# Minibinder substitutions against a phage tail protein

Target, phage tail protein: MAYWVSSQIDSFAGKINQGWFDIPNGWTTDSFGVVSFRNNAANGHGGDSELYLHGFVVSGSHMGYDYGYSHSCVCPRNAPITVSSAQGIGWLRYRRLGS

Starting minibinder: NPGKKHLNKAQLREVTEEVVKAAKEGKATPRELARLLRRELTDESAVLVLVLASAQSAREGEPGLHHQFKALAEEIAASQ

Here is the predicted structure of the unmutated complex.
Amino acid sequence: MAYWVSSQIDSFAGKINQGWFDIPNGWTTDSFGVVSFRNNAANGHGGDSELYLHGFVVSGSHMGYDYGYSHSCVCPRNAPITVSSAQGIGWLRYRRLGS
Amino acid sequence: NPGKKHLNKAQLREVTEEVVKAAKEGKATPRELARLLRRELTDESAVLVLVLASAQSAREGEPGLHHQFKALAEEIAASQ
């Protein structure tokens, strides 16, 4: 009984983390997918941070409803992803959704 | 795909401005605009325009358009 419960928890945790991988700043997408970026402000204030897709700002700490220290966006294939962050990069990850 | 356009950065900016303007003026809904974009453009360019239109709508104080364009971009990306 106990190992079944533990196994179900491990399987669930594996599923929710599945598919995300770290990318370097400036990485060009090789598929449609989702980028996730967080600045390194975990124990302080959210500093200024911006997520760029194909050189256009698509999320930023000063942009309406998608501001703060965490940013995400769907991305097409063949698009450079860059970030700027005064506090540094907490994480920058990608999850592929298609080709 | 023959018959569909891939937009450069200047064209992305121009098309995005027209898409947001048309939506704000009520000339077309975001879903109608996404359908047009997919008909005329590669899916890469269509998703880029929708993401940019969503970001611009947020900057211009249009939360409804922001969410609708974002959801449509996500829909296309998920269909790949």
């Amino acid at each position: 009984m106990a190992y079944w419960v533990s196994s179900q928890i491990d399987s669930f945790a594996g599923k929710i983390n599945q598919g995300w991988f770290d990318i370097p700043n400036g990485w060009t997408t090789d598929s449609f997918g989702v980028v996730s970026f967080r600045n390194n402000a975990a124990n302080g204030h959210g500093g200024d941070s911006e997520l760029y897709l194909h050189g256009f700002v698509v999320s930023g700490s000063h942009m309406g409803y998608d501001y703060g220290y965490s940013h995400s966006c769907v991305c097409p294939r063949n698009a450079p992803i860059t970030v700027s962050s005064a506090q540094g990069i907490g994480w920058l990850r990608y999850r592929r959704l298609g080709s | 795909n023959p018959g569909k356009k891939h937009l450069n950065k200047a064209q992305l900016r121009e098309v995005t401005e027209e898409v947001v303007k048309a939506a704000k003026e009520g000339k077309a809904t975001p879903r109608e605009l996404a359908r047009l974009l997919r008909r005329e453009l590669t899916d890469e360019s269509a998703v880029l325009v929708l993401v940019l239109a969503s970001a611009q709508s947020a900057r211009e104080g249009e939360p409804g358009l922001h969410h609708q364009f974002k959801a449509l971009a996500e829909e296309i990306a998920a269909s790949q």

Every structure and effect reported here is a computed prediction, not a measurement.

## 1. K9I/E44I/L48R

K9I/E44I/L48R gives a predicted loss against the starting design, which remains the running best. Originally, binder K9 rests on target F56, binder E44 forms a salt bridge with target R77, and binder L48 lies against target L53, H54 and P76. The mutant cannot be placed reliably. Removing the charge pair or putting arginine in a largely nonpolar patch could each be costly.

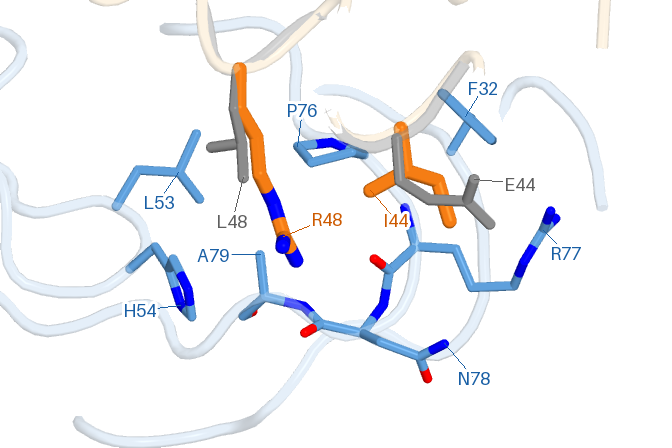
E44I/L48R overlaid on the earlier pose near target F32, L53, H54, P76 and R77, with old side chains gray, new ones orange and target residues blue. Throughout, dashed lines are the polar contacts of just the one model drawn; the text counts only contacts that most of the models share.

## 2. Q80D

Predicted affinity decreases with Q80D. The binder's terminal glutamine leans on target F32, and the mutant has no dependable binding geometry. A shorter, charged aspartate may be a poorer neighbor for that aromatic ring.

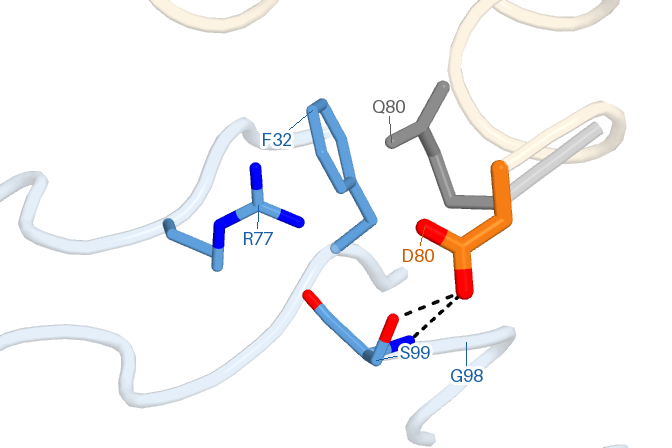
Q80D beside target F32, R77, G98 and S99.

## 3. R59E/A73L

R59E/A73L brings a predicted loss. Binder R59 lies against target M63 beforehand, while binder A73 only grazes target V74. The mutant's placement is uncertain, and the effect of reversing one side chain's charge cannot be separated from that of enlarging the other.

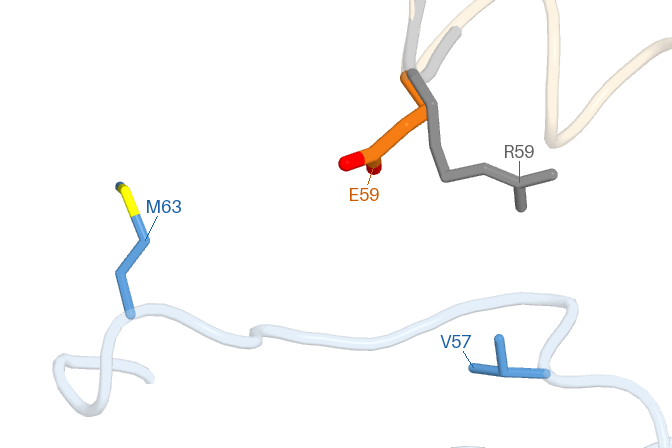
R59E with target V57 and M63.

## 4. V47I

With V47I, predicted affinity decreases. Binder V47, on helix 3, fits against target F32 and P76. Isoleucine preserves the branched, nonpolar character and adds just a methylene, so the result suggests little spare room, although no trustworthy pose is available to confirm this.

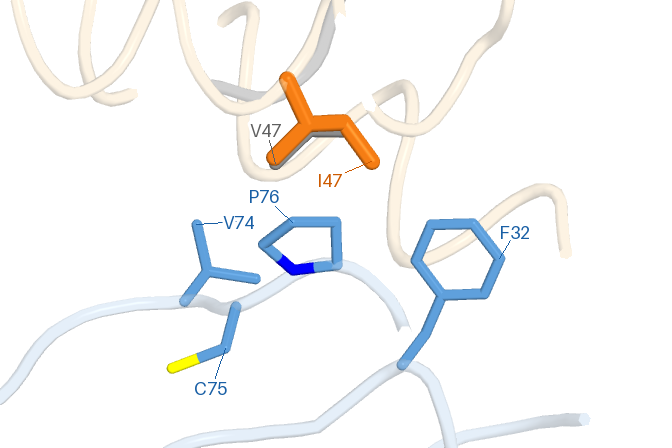
V47I among target F32, V74, C75 and P76.

## 5. E62K

E62K produces a large predicted gain and becomes the running best. Neither glutamate nor lysine at this binder loop position touches the target consistently, so direct contacts do not explain the result. The charge reversal might alter longer-range electrostatics or the loop's preferred shape.

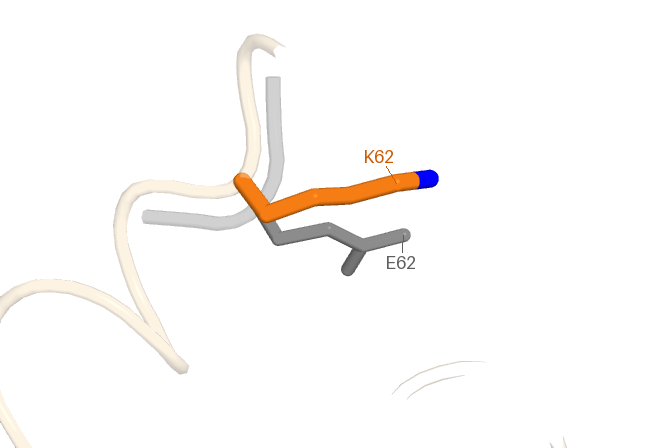
E62K, with no target residue near enough to draw.

## 6. A73L

A73L, added to the E62K design, causes a large predicted loss. Leucine on binder helix 4 presses against target V74, which alanine only brushed, and binder I76 and Q80 gain contacts with target F32 and L97, respectively. However, binder E44 loses both target F32 and its salt bridge to target R77, and binder E74 leaves target V74. The added bulk seems to shift the binder away from more valuable interactions.

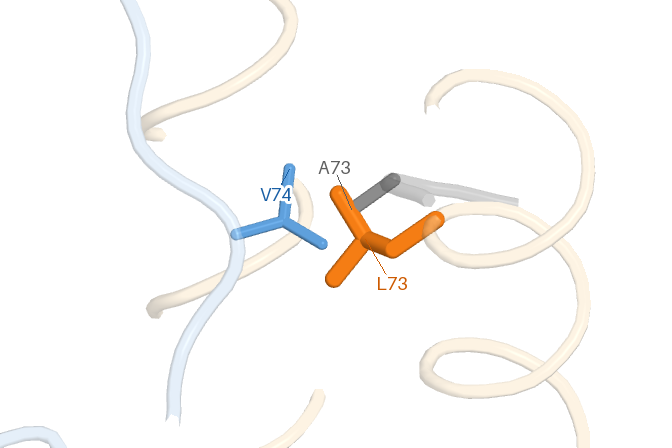
A73L next to target V74.

## 7. K9Y/R59M/A73F

Predicted affinity decreases sharply for K9Y/R59M/A73F. In the running best, binder K9 meets target H54 and F56, while binder R59 and A73 skim target V57 and V74, respectively. The new contacts cannot be read with confidence. Crowding at binder position 73 would fit the A73L result, but the other substitutions may contribute.

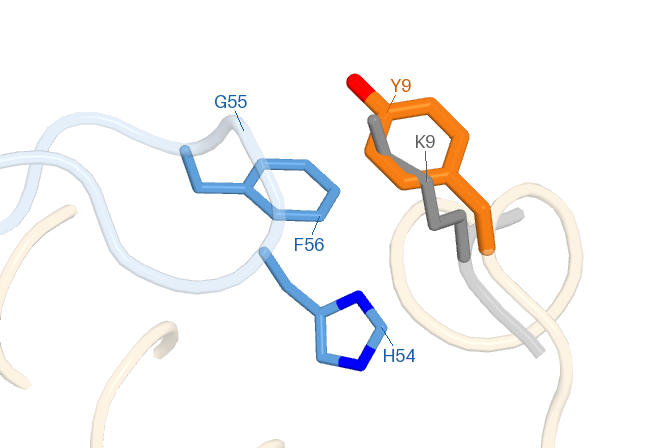
K9Y alongside target H54, G55 and F56.

## 8. E44D/P63K

E44D/P63K yields a predicted gain, and both substitutions carry forward. Binder D44 keeps glutamate's contacts with target F32, P76 and R77, including the salt bridge, and adds a hydrogen bond to the R77 backbone. Binder position 63 has no persistent contact immediately before or after the change. The shorter acid plausibly positions its carboxylate better, though neither substitution is tested alone.

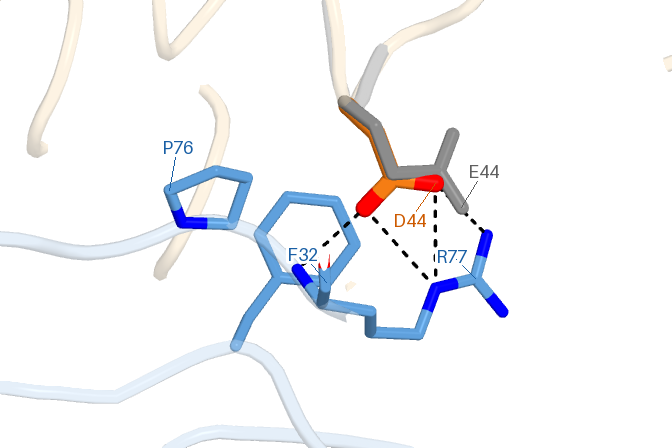
E44D with target F32, P76 and R77.

## 9. A77W

A large predicted loss follows A77W. Alanine on binder helix 4 scarcely reaches target F32, V74 and L97, whereas tryptophan packs against them and target G33, also hydrogen-bonding to the G33 backbone. Binder K9, L12 and R59 gain contacts too. These additions do not explain the loss, although the big indole may fit only at the price of strain.

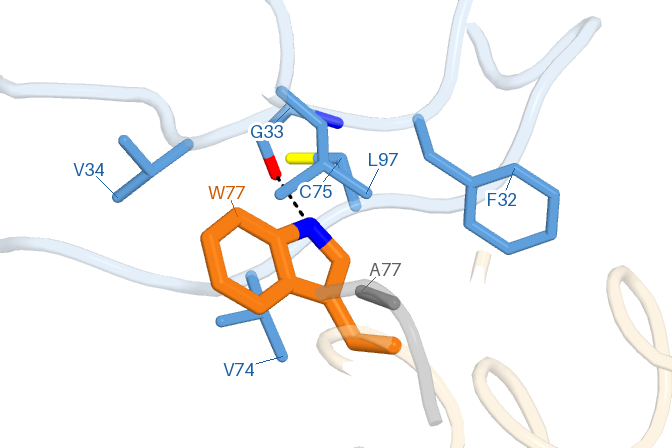
A77W amid target F32, G33, V74 and L97.

## 10. L48M

Predicted affinity increases with L48M, which joins the running best. On binder helix 3, leucine at this stage contacts target L53 and H54. Methionine retains both and also reaches target P76. Its longer, unbranched chain probably follows this surface more easily while remaining nonpolar.

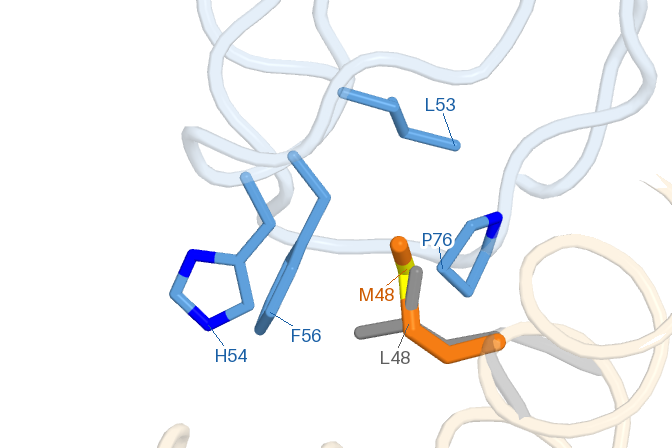
L48M near target L53, H54, F56 and P76.

## 11. D44G/A58L/A77L

D44G/A58L/A77L results in a large predicted loss. Binder G44 gives up the salt bridge and hydrogen bond to target R77, and binder L58 finds no lasting partner where alanine brushed target G64 and Y65. Binder L77 adds target G33 and L97 to alanine's contacts, but binder R59 and E74 lose target M63 and V74, respectively. Removing the acid is a likely cause, though not an isolated one.

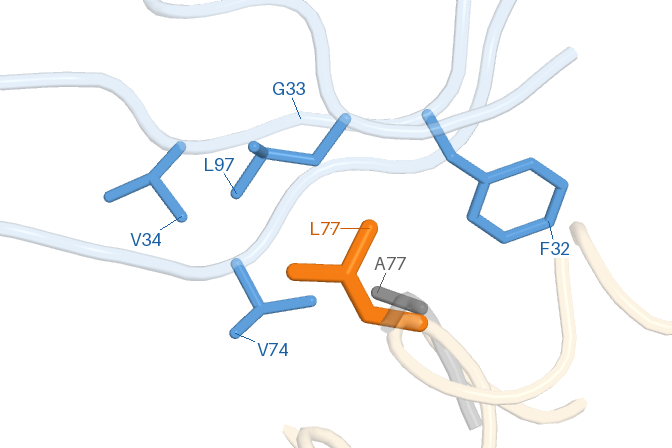
A77L surrounded by target F32, G33, V74 and L97.

## 12. A78E/Q80L

For A78E/Q80L, predicted affinity decreases. Binder position 78 still only grazes target L97, and binder L80 sits on target F32 as glutamine did. Elsewhere, binder V47 loses target P76. The local contacts offer no explanation, but changes at the binder's end may disturb how helix 3 sits.

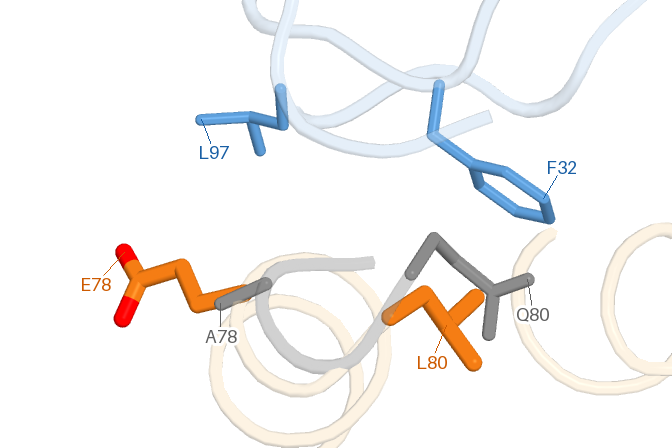
Q80L and A78E with target F32 and L97.

## 13. D43M/V51F/A78M

The D43M/V51F/A78M mutant shows a large predicted loss. Binder V51 nestles against target V58 and C73 beforehand, while binder D43 and A78 make only glancing contact with target F32 and L97, respectively. No reliable complex emerges. Phenylalanine may overfill valine's space, but its effect is mixed with those of the methionines.

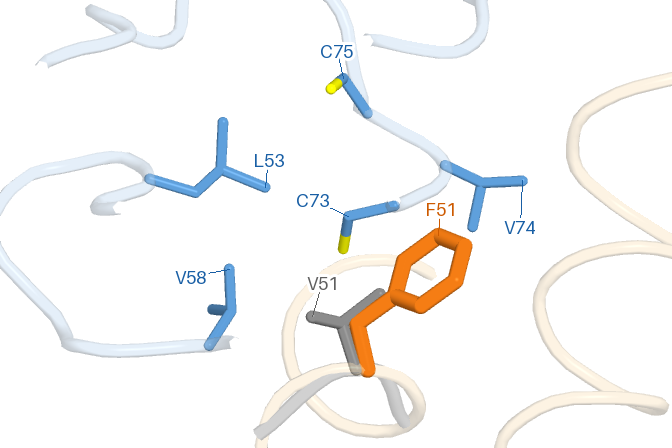
V51F superimposed on the earlier pose, near target L53, V58 and C73.

## 14. L12G/A77V

Predicted affinity decreases steeply with L12G/A77V. In the running best, binder L12 covers target F56 and binder A77 meets target F32 and V74. The mutant's arrangement is unresolved. Glycine removes a nonpolar side chain and may loosen helix 1, while valine adds bulk on helix 4, and this mutant alone cannot distinguish their effects.

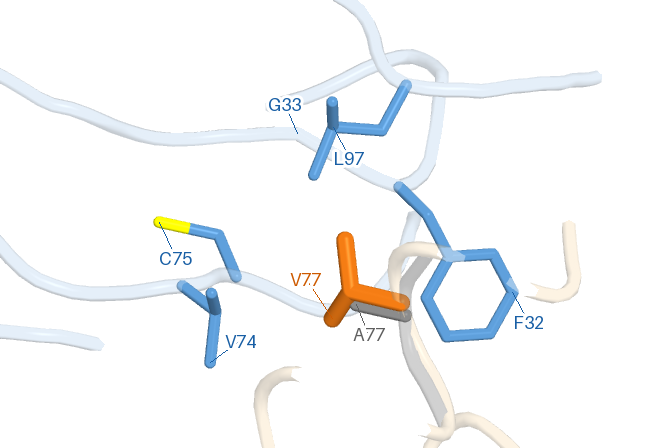
A77V laid over the earlier pose, with target F32, G33, V74 and L97.

## 15. L52T

L52T leads to a large predicted loss. Both leucine and threonine at this binder helix 3 position contact target F56, so the partner is unchanged. Threonine is smaller, polar and less favorable in helices, and it probably covers the aromatic ring less well.

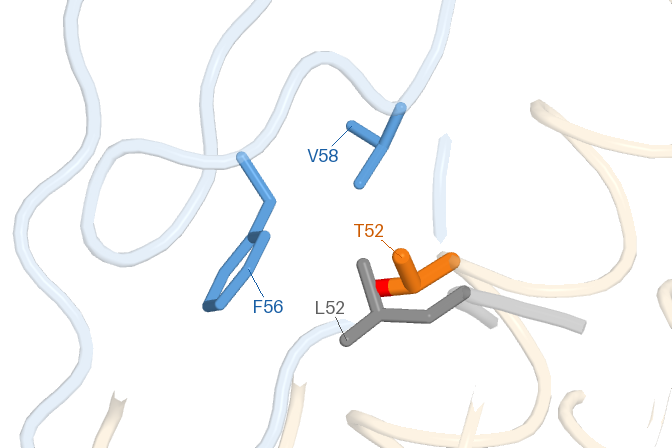
L52T beside target F56 and V58.

## 16. A10K/G61S/A77V

A10K/G61S/A77V gives a predicted gain and becomes the running best. Binder position 10 still lacks a stable contact, and binder S61 keeps glycine's backbone hydrogen bond to target Y65. Binder V77 retains target F32 and V74 and adds G33 and L97, while binder D43 settles onto target F32. Valine may fill the site without crowding, though the credit cannot be assigned. Its tolerance here points toward L12G as the main liability in mutant 14.

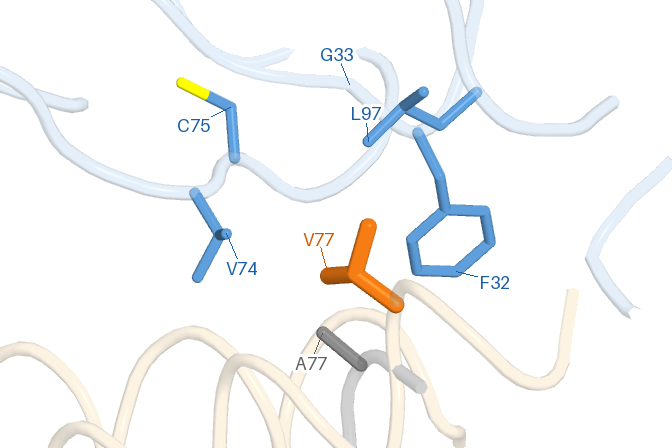
A77V among target F32, G33, V74 and L97.

## The overall best and what the target wants

The overall best combines A10K/E44D/L48M/G61S/E62K/P63K/A77V, with a confidently modelled interface and a large predicted gain over the start.

Final minibinder: NPGKKHLNKKQLREVTEEVVKAAKEGKATPRELARLLRRELTDDSAVMVLVLASAQSARESKKGLHHQFKALAEEIVASQ

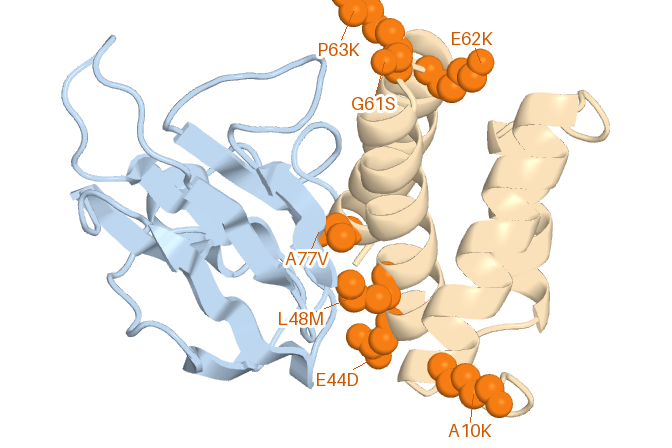
The whole final complex, with the target pale blue, the binder pale orange and side chains that differ from the start shown as orange spheres.

The predictions favor a closely fitted nonpolar face on binder helix 3: V47 against target F32 and P76, flexible M48 across target L53, H54 and P76, V51 against target V58 and C73, and L52 on target F56. Binder K9, L12 and R13 also gather around F56. At binder position 44 they favor an acid paired with target R77, and aspartate additionally reaches that residue's backbone.

Toward the binder's end, the favored design has a small residue at 73, a modest nonpolar one at 77 and glutamine at 80. Lysine is strongly preferred to glutamate at binder position 62, despite making no steady contact. Nearby in the final model, binder S61 and K63 form backbone hydrogen bonds with target Y65, and binder H66 hydrogen-bonds to target D66.

The predictions disfavor isoleucine at binder position 47, threonine at 52, leucine at 73, tryptophan at 77 and aspartate at 80. Combined mutants also caution, less directly, against glycine at 12 or 44, arginine at 48 and phenylalanine at 51. Overall they favor side chains sized to the available space, since extra bulk can add contacts while predicted affinity decreases.